Nanobody swaps against a Rhizobium etli restriction endonuclease type 2-like protein

The target is a restriction endonuclease type 2-like protein from Rhizobium etli.

Target sequence: MPHAPVPPQRRANARRMRKALTEAELKLWNELRAHRLMGLSFRRQMPIAGYIVDFACPSRRLIVEIDGSQHALAPNVPYDPIRTQRLQADGWTVLRFWNDDILRDIDNVCSHIIRIIGKDLP

Starting nanobody, numbered sequentially along the chain: QVQLQESGGGTVQPGGSLKLSCSAAPEIFHIVLNMGWFRQAPGQEREFVAGITLIGGRTYYADSVKGRFTISRDNAMNAVYLQMNSVKAEDTAVYYCAAGYSTSPSPSPDEYDYWGQGTQVTVSS

Nothing here has been tested at the bench: all structures and all effects on binding are computed predictions.

1. What happens with Y60→S in the binder's CDR2 and Y101→R in its CDR3? The modelled interaction gets much weaker. In the baseline, the starting design, Y60 has no steady contact, while Y101 lies against target L95 and forms a backbone hydrogen bond with target R96. The mutant cannot be placed reliably. A charged arginine may suit that leucine surface poorly, though either swap could be responsible.

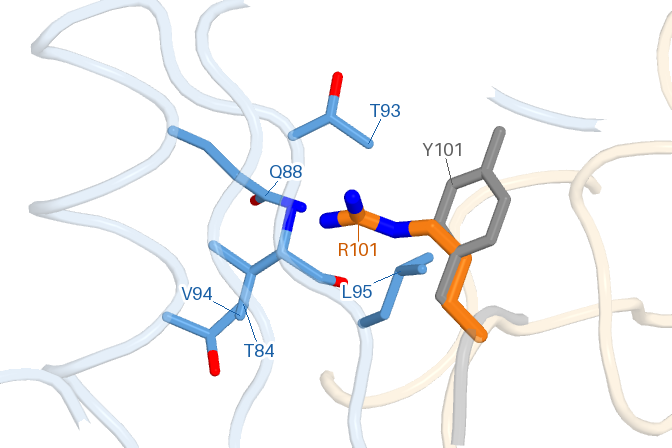
Y101→R laid onto the earlier design's pose near target Q88, T93 and L95, with the old side chain gray, the new one orange and target residues blue. In every panel, a dashed line is a polar contact in that particular model; the discussion ignores those that don't recur across predictions.

2. How does the binder fare with I55→V in CDR2 and D113→E in CDR3? The pair is expected to reduce affinity sharply. I55 nestles among target F97, D101, N108, V109 and H112, and D113 hydrogen-bonds to target Q88. With no dependable pose for the mutant, one can only infer that valine, a carbon smaller, may underfill its site.

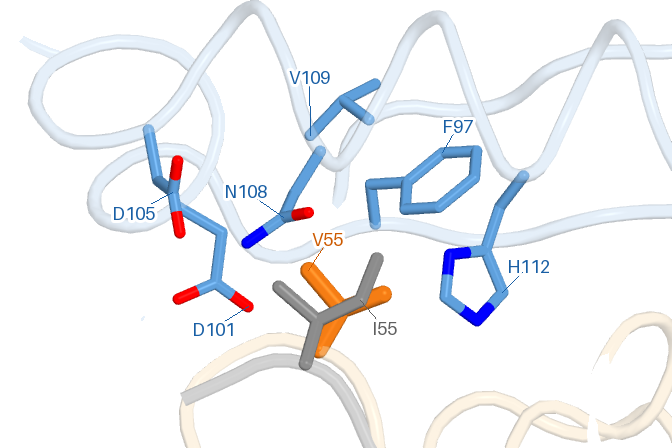
I55→V with target F97, D101, N108, V109 and H112.

3. What if I55→V comes with L33→Y in CDR1? Again the modelled interaction is far weaker. Binder L33 and I55 both touch target F97 and H112, so these swaps alter one patch from two sides. The mutant's position is uncertain, but a larger residue beside a smaller one may spoil a close fit.

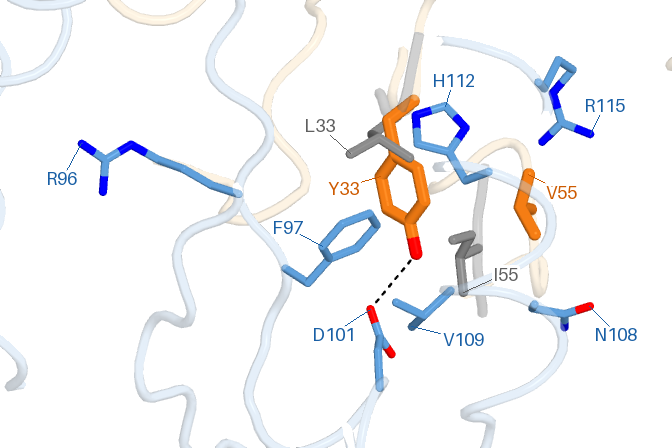
I55→V and L33→Y near target F97, V109 and H112.

4. What comes of two aspartates, I55→D and Y101→D? A large loss of affinity is predicted, and no convincing pose emerges. Both swaps put negative charge where the binder met hydrophobic side chains, target F97 and V109 at one site and L95 at the other. Shielding a charge from water is costly, and position 55 also adjoins the target's acidic D101.

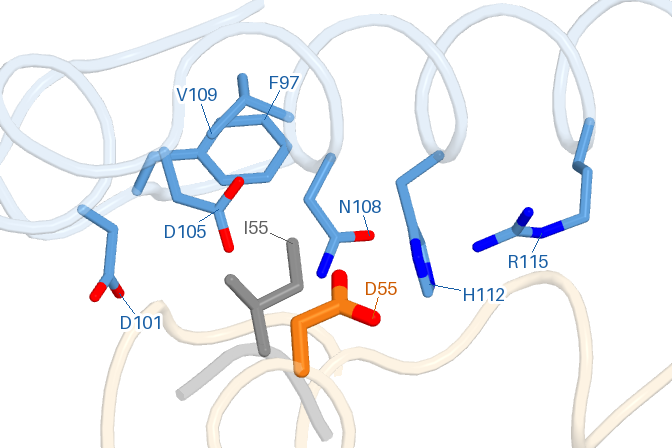
I55→D laid onto the earlier design's pose, among target F97, D101, V109 and H112.

5. How do the aromatic swaps L33→Y and Y60→F turn out? The modelled interaction weakens greatly, leaving the binder without a settled position. Y60 has no steady partner and loses only a hydroxyl. That makes L33→Y the likelier culprit, perhaps because its ring is too bulky beside target F97 and H112, although it is not tested alone.

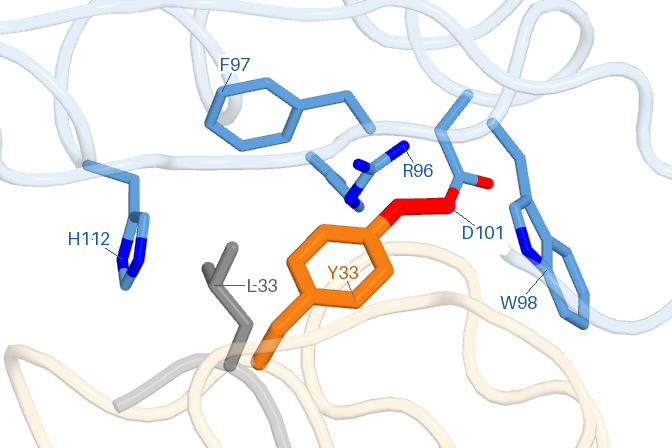
L33→Y with target R96, F97, W98 and H112.

6. What do Y101→V and D113→Y do to CDR3? They are expected to reduce affinity heavily. Valine may be too short to cover target L95 as the tyrosine does, and a ring at 113 replaces the small acid that bonds to target Q88. The pose is too uncertain to show which contact suffers.

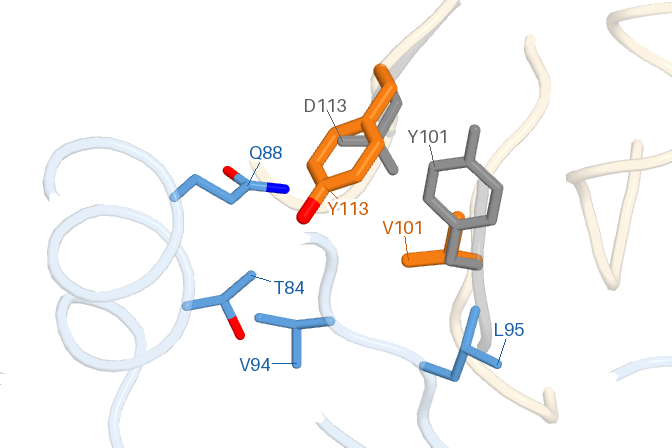
Y101→V and D113→Y laid onto the earlier design's pose, near target T84, Q88, V94 and L95.

7. What about S104→R and D113→Q, also in CDR3? The modelled interaction gets stronger, and this mutant becomes the baseline. S104 hydrogen-bonds to target D67, whereas arginine lightly brushes D67, V77, Y79 and W98. Q113 only grazes target Q88, and binder T103 gains contact with target F97. A positive charge near D67 could help, but these light contacts do not clearly explain the gain, and the swaps share the credit.

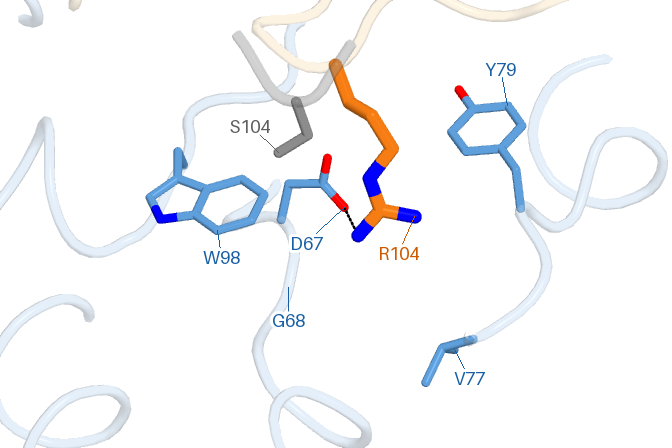
S104→R with target D67, V77, Y79 and W98.

8. How does the new baseline respond to R58→E in CDR2 and D110→E in CDR3? Predicted affinity falls steeply. Binder R58 rests against target W98 and forms a salt bridge with target D101, while D110 just skims target Q85 and Q88. No reliable pose remains, plausibly because reversing the charge at 58 turns attraction into repulsion.

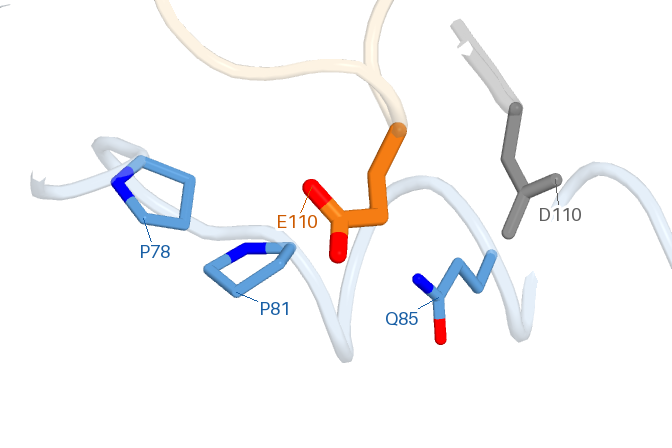
D110→E near target P78, P81 and Q85.

9. What follows from L33→Y together with S102→M in CDR3? The modelled interaction becomes much weaker, with no trustworthy placement. S102 has only faint contact with target D67 and R96, but it sits between two binder residues that bond to the target's backbone. Methionine might crowd that stretch, or the tyrosine beside target F97 and H112 might account for the loss.

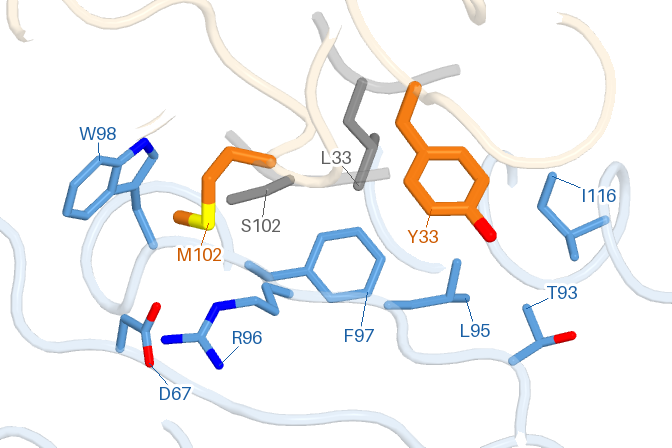
L33→Y and S102→M near target D67, L95, R96 and F97.

10. And I31→F in CDR1 with Y101→V? This combination is expected to reduce affinity greatly. I31 lies along target R115, I116 and K119 in a helix, and Y101 reaches target T93, L95 and I116 in this baseline. The mutant has no clear pose. Both replacements are hydrophobic, which suggests that shape matters around I116 as well as oiliness.

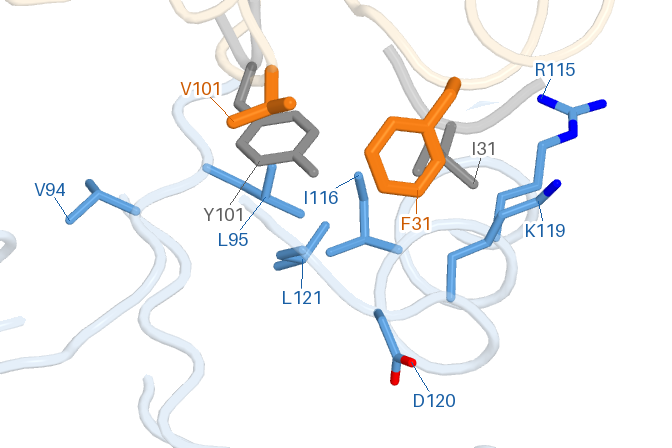
Y101→V and I31→F with target L95, R115, I116 and K119.

11. What is the effect of G56→A in CDR2 with D110→E? The modelled interaction gets weaker. Alanine grazes target D101 as glycine did, and E110 keeps the faint contacts with target Q85 and Q88. Next door, however, binder I55 loses its contact with target N108. Glycine allows backbone angles that alanine resists, so the loop may shift a little.

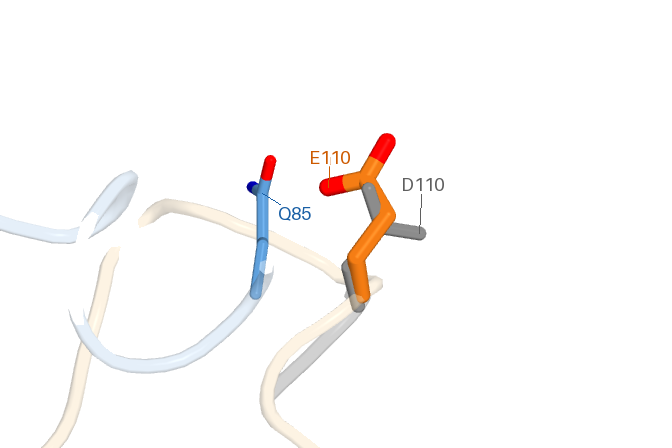
D110→E beside target Q85.

12. Where do H30→D in CDR1 and L54→S in CDR2 lead? They are expected to enhance affinity, and both are carried into the baseline. Position 30 keeps its backbone hydrogen bond to target R115, and S54 lightly meets target H112, where leucine had no steady contact. An acid may suit the positive surroundings of target R115 and K119, but no new salt bridge appears, and neither swap is isolated.

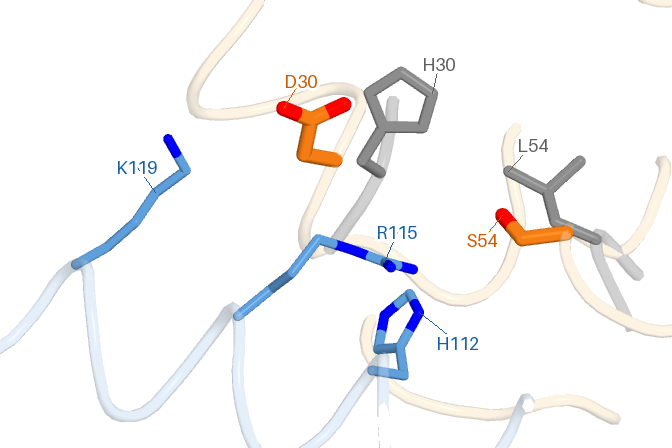
H30→D and L54→S near target H112, R115 and K119.

13. How do N34→Q in CDR1 and Y101→L compare with that baseline? The modelled interaction is far weaker. Leucine keeps the contact with target L95 and the backbone bond to R96, but no longer reaches T93. Position 34 has no steady target contact before or after. Binder E27 loses touch with target K119, while D30 gains a salt bridge to it and T103 a backbone bond to target W98. These mixed changes do not explain so large a drop.

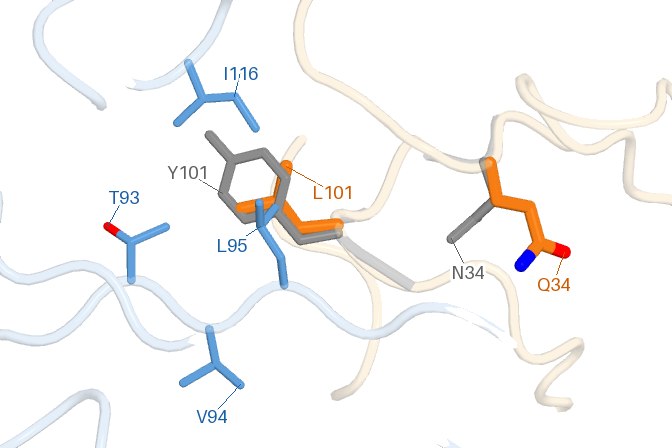
Y101→L and N34→Q, with target T93, V94, L95 and I116.

14. What if N34→Q is paired with T103→S in CDR3? Here too, a steep fall in affinity is predicted. Serine keeps threonine's hydrogen bonds to the backbone of target R96 and W98 and adds one to target D101, but loses contact with F97. Binder E27 again parts from target K119. Since both N34→Q mutants show this, the glutamine may disturb CDR1 indirectly.

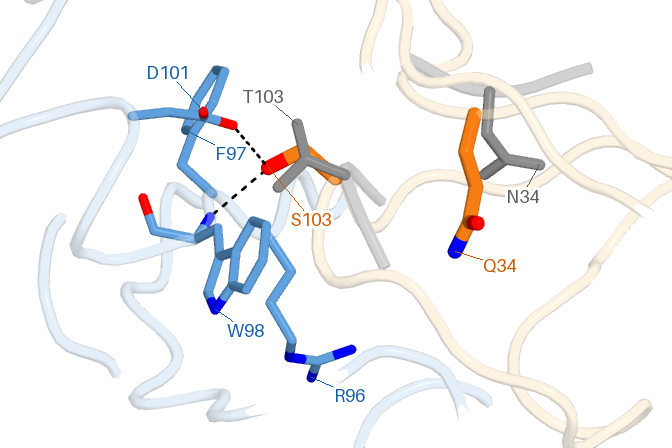
T103→S and N34→Q, with target R96, F97, W98 and D101.

15. How does T103→S fare alongside F29→Y in CDR1? The modelled interaction weakens, though less than with N34→Q. Neither ring at 29 has a steady target contact. S103 retains the bonds to target R96 and W98, still touches F97 this time, and adds the bond to target D101. The contacts leave the loss unexplained, and an extra hydrogen bond evidently guarantees no gain.

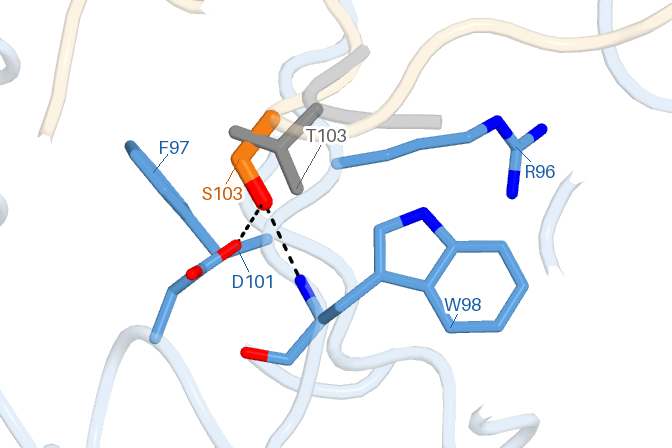
T103→S among target R96, F97, W98 and D101.

16. What does Y101→L do in the company of S106→A, also in CDR3? The mutant is expected to have reduced affinity. Leucine again holds target L95 and R96 but misses T93, and alanine gives up serine's slight contact with target Y79. Binder I31 picks up target L121, without offsetting the loss. Tyrosine's longer reach may matter, while the milder drop than in mutant 13 casts further suspicion on N34→Q.

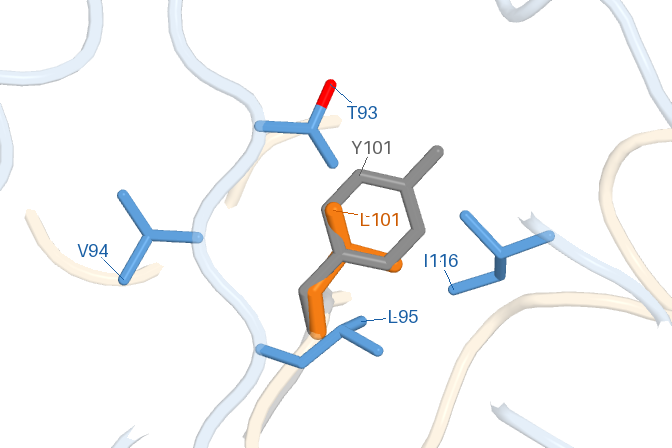
Y101→L with target T93, V94, L95 and I116.

17. What results from R58→G and Y60→M in CDR2? The modelled interaction gets much weaker. Glycine loses both the contact with target W98 and the salt bridge to target D101, and methionine drops tyrosine's light touch on target A72 and L73. Binder L33 gains target L95, while E27 loses target K119. Removing the arginine is the likeliest cause, consistent with mutant 8.

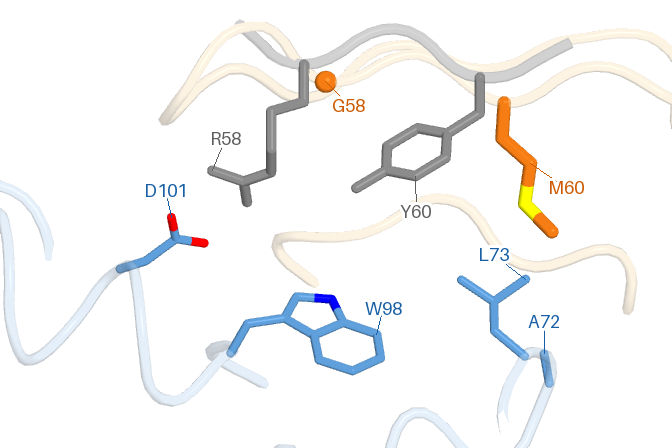
Y60→M and R58→G near target A72, L73, W98 and D101.

The best design overall is mutant 12, which carries H30→D, L54→S, S104→R and D113→Q. Its predicted interaction is much stronger than that of the starting design, and its interface is modelled with moderate confidence.

Final sequence: QVQLQESGGGTVQPGGSLKLSCSAAPEIFDIVLNMGWFRQAPGQEREFVAGITSIGGRTYYADSVKGRFTISRDNAMNAVYLQMNSVKAEDTAVYYCAAGYSTRPSPSPDEYQYWGQGTQVTVSS

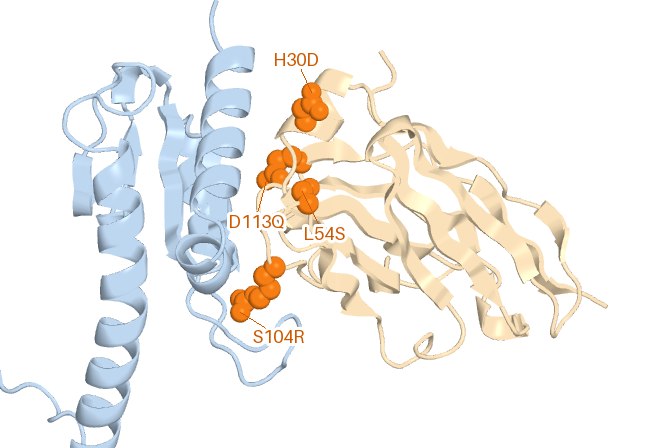
The whole final complex, with the target pale blue, the binder pale orange and side chains that differ from the start as orange spheres.

So what does this target want from a binder? The predictions favor a close hydrophobic fit around target F97, supplied by binder L33 and I55, with I31 against the helix bearing target R115, I116 and K119. Along the target's strand, they favor a large aromatic residue at 101 covering T93 and L95, and threonine at 103 against F97. Both of these binder residues form backbone hydrogen bonds with target R96.

Around that core, the predictions favor complementary charges and polar contacts. Binder R58 pairs with target D101 and leans on W98. In the final model, binder R104 forms a salt bridge with target D67 and a hydrogen bond to S69, while binder D110 and E111 bond to target Q85 and Y79. The binder's acidic E27 and D30 lie by target K119 and R115.

The changes to avoid, going by these predictions, are charged or smaller residues at binder positions 55 and 101, aromatic rings at 31 and 33, and loss of the arginine at 58. Even the modest swaps N34→Q, G56→A, T103→S and D110→E appear only in mutants predicted to bind less well. Because every mutant carries two swaps, each single-position preference remains an inference.